User: The target is a glutaredoxin family protein from Ornithinibacillus, or possibly one domain of it: MGQIEEDSFMDLQITVYISDNCKYCQRVLDMLNESNVRYEVKNVTQEKNFMKELQGQGIFGTPATYIHRNDHFILGLQTEKLKKVLNIK

The starting binder is an antibody Fv, its heavy and light chains each numbered sequentially: VH: EVKLVESGGGLVQPGGSLRLACATSGFTLSDYTMSWVRQPPGKALEWLGFIQSKDFLYTTEYSASVKGRFTISRDNSQSSLYLQMNTLRAEDSATYYCARQPQFGDPYFEYWGQGTLVTVSA VL: DIVMTQSPSSLAVSAGEKVTMNCKSSQSLYNSKLGVNFLAWYQQKPGQSPKLLIYWASTRHSGVPDRFTGSGSGTDFALTISSVQAEDLAVYYCKQGHVPFTFGGGTKLEIK

Predicted complex (target, then binder):
Amino acid sequence: MGQIEEDSFMDLQITVYISDNCKYCQRVLDMLNESNVRYEVKNVTQEKNFMKELQGQGIFGTPATYIHRNDHFILGLQTEKLKKVLNIK
Amino acid sequence: EVKLVESGGGLVQPGGSLRLACATSGFTLSDYTMSWVRQPPGKALEWLGFIQSKDFLYTTEYSASVKGRFTISRDNSQSSLYLQMNTLRAEDSATYYCARQPQFGDPYFEYWGQGTLVTVSA
Amino acid sequence: DIVMTQSPSSLAVSAGEKVTMNCKSSQSLYNSKLGVNFLAWYQQKPGQSPKLLIYWASTRHSGVPDRFTGSGSGTDFALTISSVQAEDLAVYYCKQGHVPFTFGGGTKLEIK
């Protein structure tokens, strides 16, 4: 239980909504993994409740990256926005 | 090259039915949310509804003006989008466009077809 | 449904002049979770299909000339053409992006 868990826990305030066979979803997840950012995955194709969560926000596509601390979504493959919000690179 | 081509417009009597088609090419239809939009001659654009991508299980939404009368469907193997119009009224006379939303479902129309004219008259 | 009101309904200007047209929504179009306004502008030239100009209120679509500028937030939006060209003769529509989507009535731009 190290000090690094606290920093990683702050980064785990991230949920990535994905769908089956989504190549851009994988690119977002790869970027997060390379940056040691913890995240939760919600697959909207496999779980209709996750689809309803996005639709209720006016979001009709994946990937959608939700940053809990900011209460903010980043849609699609917006890697520069993601890097800024997550303070990486 | 992305291309959308509407067809099936024509003259129809009030109370009649008509099926419009939108032939698509240059992209994989199942990956995109597709909309139908109409424009009566000399008037503003009106959104009619959409059918969502495979990721959202092809769910549909309709404007109140056509809900219950119009049905959007797709045939991904034919790369075609359809609008089935039932119980047509004079106020349904318009040019009908199909339109594609962006890959991530953002709420705007990147590509439009040329339109097909529907005239409903007694 | 969100009502979109455009003004003026028409205007005529000389080539090279600056024009601003307005779009007002009955409800805020700002989506705080996405940090954007769900507002787009379309251009429809005579006899043509609409073409996307601006999305998220102020982002120019690919290939749209720099003279087109979208601005505003919340309920009040504007499209500005800094130096009108002859080919800008069109009807301009705003559209809000909350389901059900709704368009404004249009602003017809004529070149004297």

Where does it sit?

Model: The heavy chain covers target Ser19, Tyr24, a helix carrying Met51, and the loop around Phe60. Light CDR1 reaches target Gln57, Ile59 and the strand from Asp71 to Leu75. All structures and binding effects here come from computer modelling, not measurement.

User: Heavy Phe104, in CDR3, rests against target Tyr24 and Gly76 and shares a backbone hydrogen bond with Gly61. Is p.Phe104Val harmful or helpful?

Model: Harmful, the predictions say. Valine keeps the backbone bond but loses the packing, probably because it lacks the ring's reach. The start remains the working design.

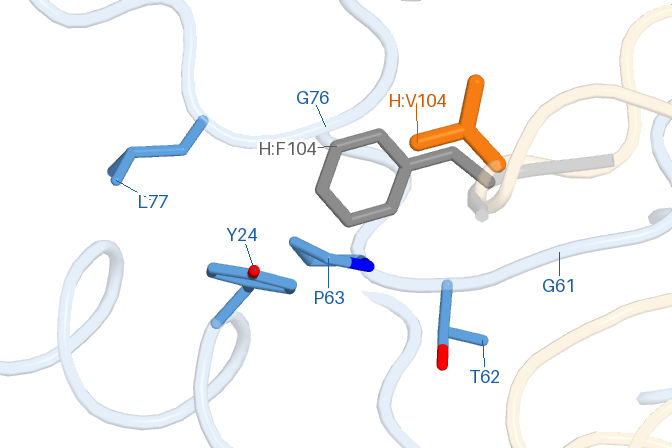
Heavy p.Phe104Val near target Tyr24, Gly61 and Gly76, with the old side chain gray, the new one orange and target residues blue. Throughout, dashed lines are the polar contacts of just the one model drawn; the description keeps to bonds found in a majority of the models.

User: Heavy Asp55, in CDR2, hydrogen-bonds to target Ser19 and Thr62. With p.Asp55Asn, should we expect improvement?

Model: Yes, a large improvement is expected, and this becomes the working design. Asparagine still bonds to both, now using its backbone for Ser19. A neutral amide may be easier to bury than a carboxylate, particularly near target Asp20.

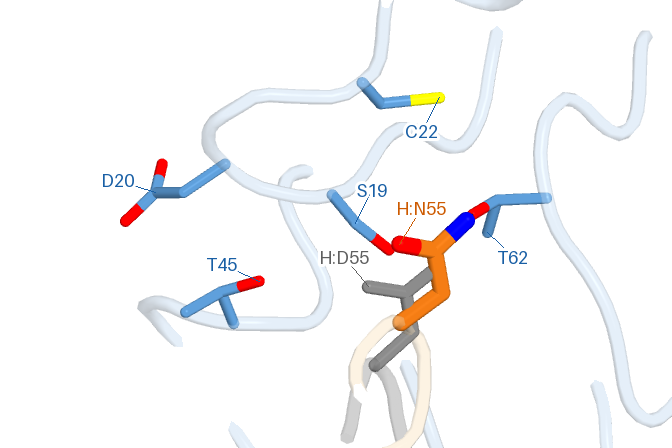
Heavy p.Asp55Asn with target Ser19, Asp20 and Thr62.

User: Light Ser32 only grazes target Asp71 and His72. Would p.Ser32Thr hurt how the binder sticks?

Model: No, likely no real effect. Threonine stays just as peripheral, so its extra methyl seems to have little to do. Serine stays.

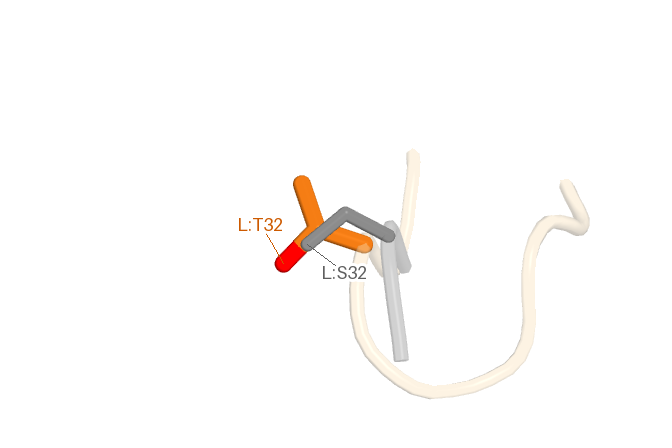
Light p.Ser32Thr, with no target residue close enough to draw.

User: Heavy Phe104 now lies against target Tyr24, Pro63 and Gly76. Does p.Phe104Asp tend to improve or spoil binding?

Model: It is predicted to spoil it badly, so it is dropped. Aspartate merely brushes target Gly61 and Gly76, and heavy Asn55 loses its bond to Thr62. A short, charged group probably suits this largely nonpolar patch poorly.

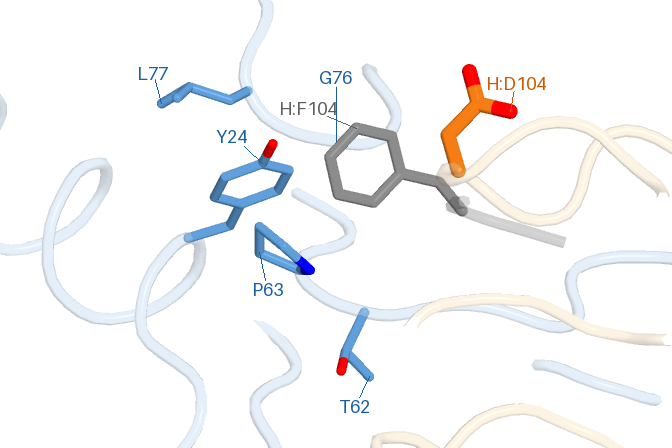
Heavy p.Phe104Asp with target Tyr24, Pro63 and Gly76.

User: Heavy Phe50 leans on target Phe60. Does p.Phe50Met hurt binding?

Model: No, predicted binding is essentially unchanged. Methionine makes the same contact, suggesting that nonpolar bulk suffices without a ring. The working design keeps phenylalanine.

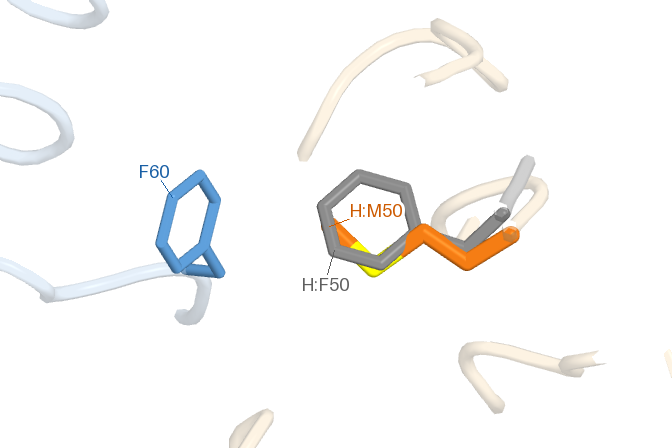
Heavy p.Phe50Met with target Phe60.

User: Light Leu34 nestles against target Ile59, Phe73 and Leu75. Is p.Leu34Thr harmful or helpful?

Model: Very harmful, apparently, and it is rejected. The prediction cannot place the binder reliably, so new contacts are unknown. Threonine is presumably too short and polar for this hydrophobic cluster.

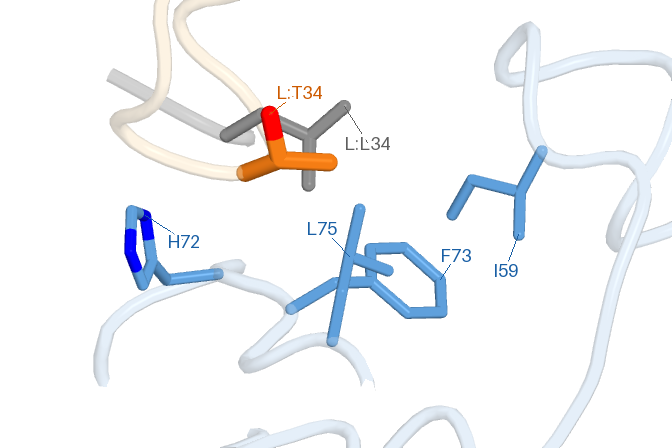
Light p.Leu34Thr with target Ile59, Phe73 and Leu75.

User: If we introduce p.Leu34Gly at that same light-chain contact, should we expect improvement?

Model: No, expect a steep decline, again without a trustworthy binding arrangement. Losing the side chain probably leaves the cluster uncovered and may loosen the loop. Leucine stays.

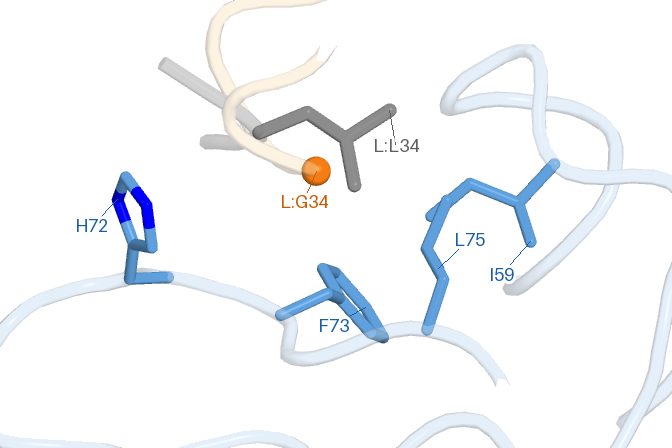
Light p.Leu34Gly with target Ile59, Phe73 and Leu75.

User: Heavy Asn55 bonds to target Ser19 and Thr62, while heavy Leu57 touches Met51. Would p.Asn55Gln with p.Leu57Tyr hurt?

Model: Yes, the pair is predicted to hurt greatly, and neither is kept. Yet glutamine bonds to both partners, and tyrosine bonds to the backbone of target Val44 and Thr45 while touching Lys48 and Met51. These contacts don't explain the decline, and neither substitution can be singled out.

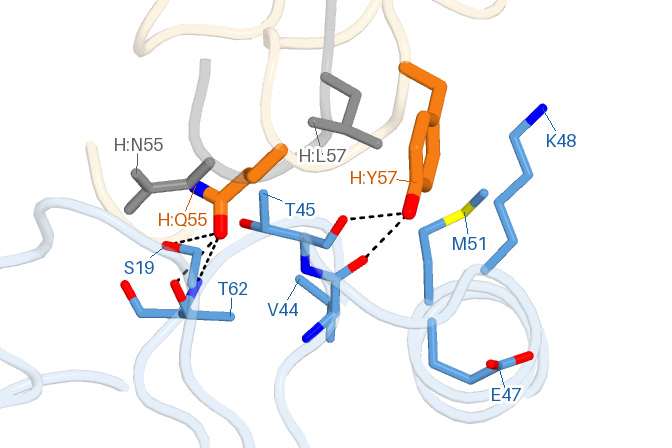
Heavy p.Asn55Gln and p.Leu57Tyr with target Ser19, Val44, Thr45, Lys48, Met51 and Thr62.

User: Light Gly35 hardly reaches target His72. Does p.Gly35Leu tend to improve or spoil binding?

Model: It seems to do neither in the predictions. Leucine settles against His72, but that contact may be too peripheral to matter alone. The working design is unchanged.

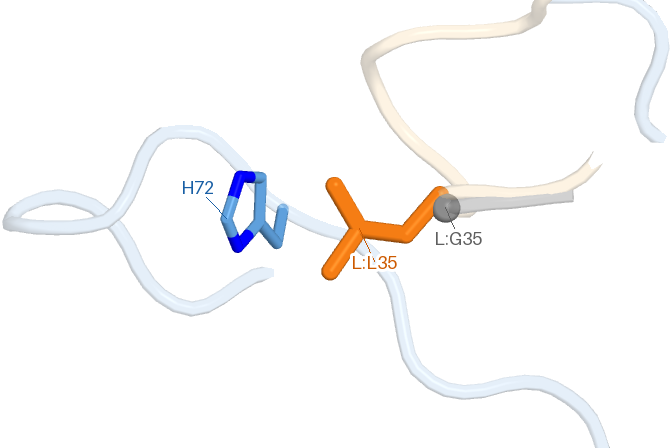
Light p.Gly35Leu with target His72.

User: Heavy Gln52 presses on target Phe60. Does heavy p.Gln52Asn, combined with light p.Gly35Leu beside His72, hurt binding?

Model: No, it is predicted to help, and both join the working design. Asn52 draws back from Phe60, Leu35 meets His72, and light Lys33 loses its backbone bond to His72. Since Leu35 alone is neutral, the shorter amide probably matters, by itself or in combination, though the contacts don't show why.

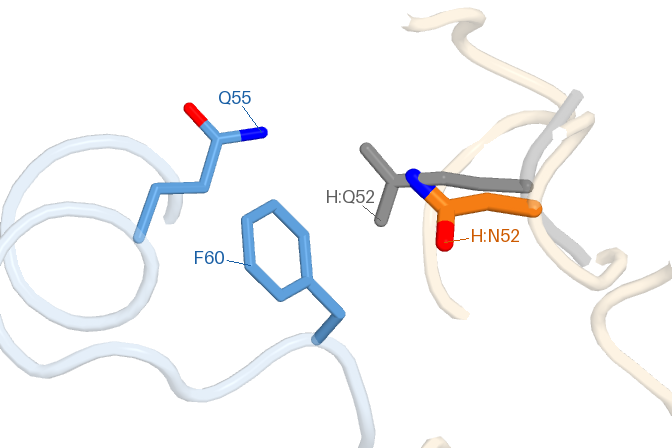
Heavy p.Gln52Asn with target Gln55 and Phe60.

User: Heavy Gly105 skims target Phe60. Is p.Gly105Ser harmful or helpful?

Model: Harmful, by prediction, so glycine stays. Serine only grazes target Gly58, Phe60 and Leu75. Some contacts appear elsewhere, but heavy Phe104 leaves Pro63 and light Val99 leaves Phe60. Even a small side chain may shift how the binder sits.

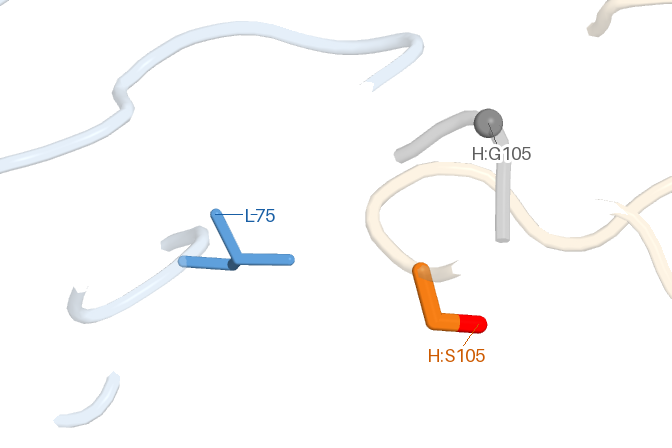
Heavy p.Gly105Ser with target Leu75, the old binder overlaid on the new pose.

User: Heavy Phe50 contacts target Phe60, and light Asn31 bonds to the backbone of Gln57. With heavy p.Phe50Thr and light p.Asn31Ile, should we expect improvement?

Model: No, expect a decline; both are discarded. Threonine finds no lasting contact, and isoleucine's side chain cannot hydrogen-bond and scarcely meets Gln57. Either loss could be responsible.

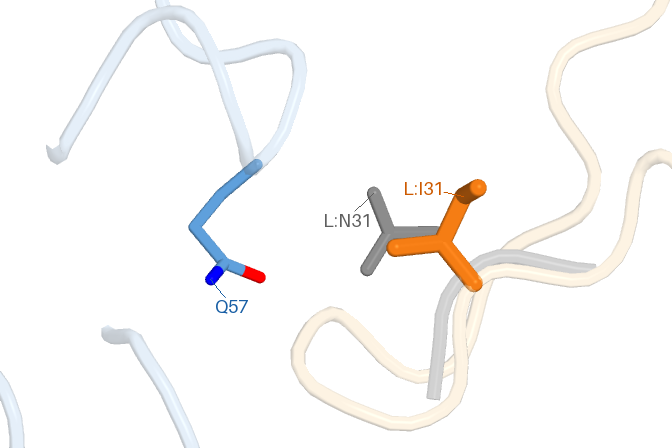
Light p.Asn31Ile with target Gln57.

User: Heavy Asp106 is at the fringe of target Leu75. Would p.Asp106Glu hurt?

Model: No, it should actually help, and it enters the working design. Glutamate lies against Leu75. With the charge unchanged, the likely advantage is the extra methylene reaching nonpolar surface.

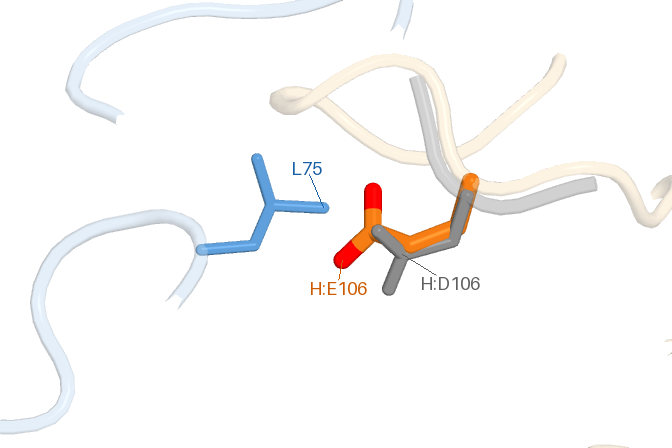
Heavy p.Asp106Glu with target Leu75.

User: Heavy Phe56 sits among target Met51, Leu54, Gln55, Ile59, Phe60 and Gly61. Does p.Phe56Tyr tend to improve or spoil binding?

Model: It tends to spoil predicted binding, so phenylalanine stays. Tyrosine keeps most of the packing and bonds to the backbone of Met51 and Ile59, while heavy Asn55 shifts from Ser19 toward Cys22. Those bonds may not repay the cost of burying a hydroxyl in a snug pocket.

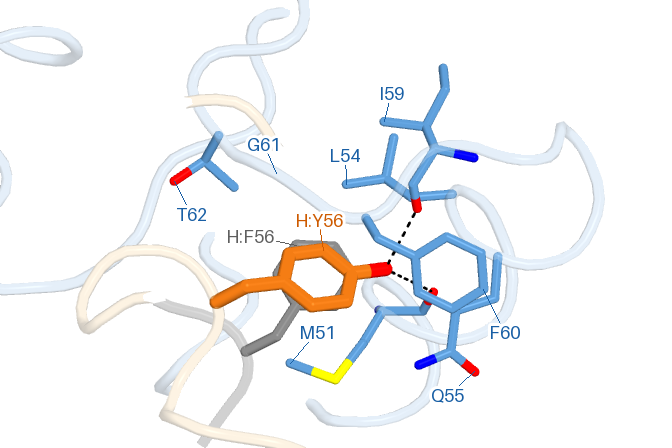
Heavy p.Phe56Tyr with target Met51, Leu54, Gln55, Ile59, Phe60 and Gly61.

User: Heavy Asn55 holds target Ser19 and Thr62, and heavy Phe104 now spans Tyr24, Pro63, Leu75 and Gly76. Does p.Asn55Asp with p.Phe104Val hurt binding?

Model: Yes, it hurts predicted binding, and neither is kept. Aspartate retains both partners. Valine contacts target Gly61, Thr62, Leu75 and Gly76 but misses Tyr24 and Pro63, and heavy Glu106 slips off Leu75. Each residue fares worse in earlier steps, so both may contribute.

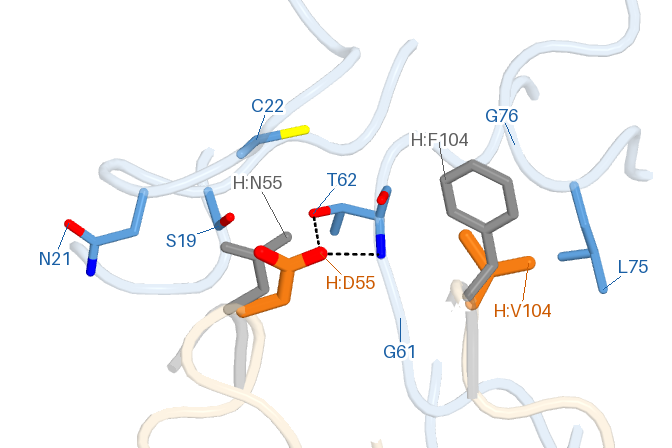
Heavy p.Asn55Asp and p.Phe104Val with target Ser19, Gly61, Thr62, Leu75 and Gly76.

User: Heavy Phe104 has those same contacts, and light Leu35 touches target His72. Is heavy p.Phe104Tyr with light p.Leu35Thr harmful or helpful?

Model: Neither, the modelling suggests, so the working design stands. Tyrosine preserves the ring's packing and adds bonds to the backbone of target Gly61 and Leu77, while threonine still meets His72. Both look tolerated, although opposing effects could cancel.

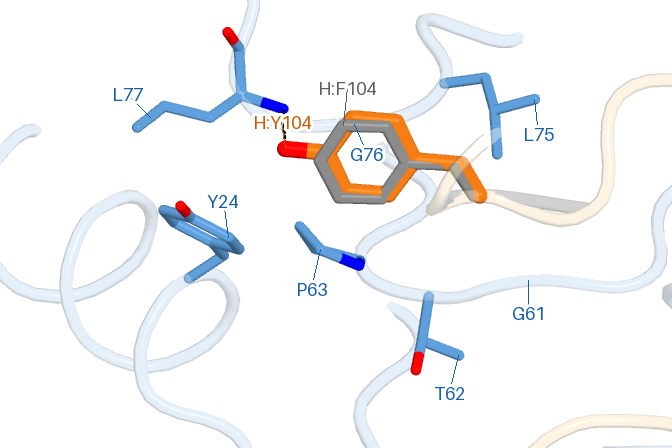
Heavy p.Phe104Tyr with target Tyr24, Gly61, Pro63, Leu75, Gly76 and Leu77.

User: If we remove that heavy-chain ring from the Tyr24 patch with p.Phe104Gly, should we expect improvement?

Model: No, a decline is expected, and phenylalanine stays. Glycine makes only a backbone bond to target Gly61, and heavy Glu106 loses Leu75. As with valine, that bond seems unable to replace the ring's packing.

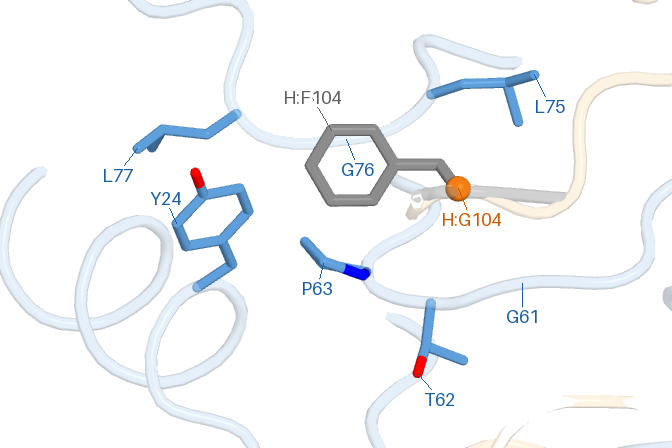
Heavy p.Phe104Gly with target Tyr24, Gly61, Pro63, Leu75 and Gly76.

User: Light Leu34 currently rests on target Ile59 and Phe73. Would p.Leu34Trp hurt?

Model: Yes, it is predicted to hurt severely, and it is rejected. Tryptophan touches Ile59 and Leu75 and bonds to the backbone of Gln57, but loses Phe73. With smaller residues also faring badly, this spot appears to need leucine's size and shape.

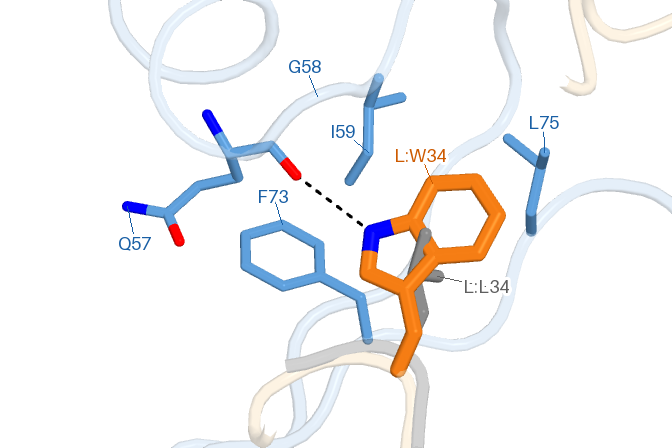
Light p.Leu34Trp with target Gln57, Ile59, Phe73 and Leu75.

User: Which design comes out best?

Model: The one carrying heavy p.Gln52Asn, p.Asp55Asn and p.Asp106Glu with light p.Gly35Leu. Its predicted binding is far better than the start's, and its interface is confidently modelled.

Its sequence is: VH: EVKLVESGGGLVQPGGSLRLACATSGFTLSDYTMSWVRQPPGKALEWLGFINSKNFLYTTEYSASVKGRFTISRDNSQSSLYLQMNTLRAEDSATYYCARQPQFGEPYFEYWGQGTLVTVSA VL: DIVMTQSPSSLAVSAGEKVTMNCKSSQSLYNSKLLVNFLAWYQQKPGQSPKLLIYWASTRHSGVPDRFTGSGSGTDFALTISSVQAEDLAVYYCKQGHVPFTFGGGTKLEIK

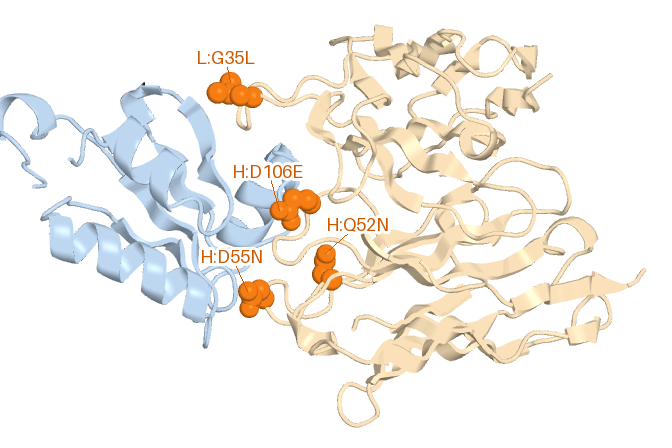
The final complex, with the target pale blue, the binder pale orange and side chains that differ from the start as orange spheres.

User: So what does this target want from a binder?

Model: The predictions favor three well-fitted hydrophobic anchors: phenylalanine at heavy 56 in the target's Met51 pocket, an aromatic ring at heavy 104 against target Tyr24 and Pro63, and leucine at light 34 against target Ile59 and Phe73. Heavy 50 accepts phenylalanine or methionine beside target Phe60.

Around these, they favor neutral asparagine at heavy 55 for target Ser19 and Thr62, glutamate at heavy 106 to reach target Leu75, and glycine at heavy 105. Asparagine at heavy 52 is favored alongside leucine at light 35. Light Asn31 bonds to target Gln57 and light Lys33 forms a salt bridge with target Asp71, though neither is tested alone.

They argue against aspartate at heavy 55, small or acidic residues at heavy 104, tyrosine at heavy 56, and much smaller or larger residues at light 34. Extra hydrogen bonds alone do not signal stronger predicted binding.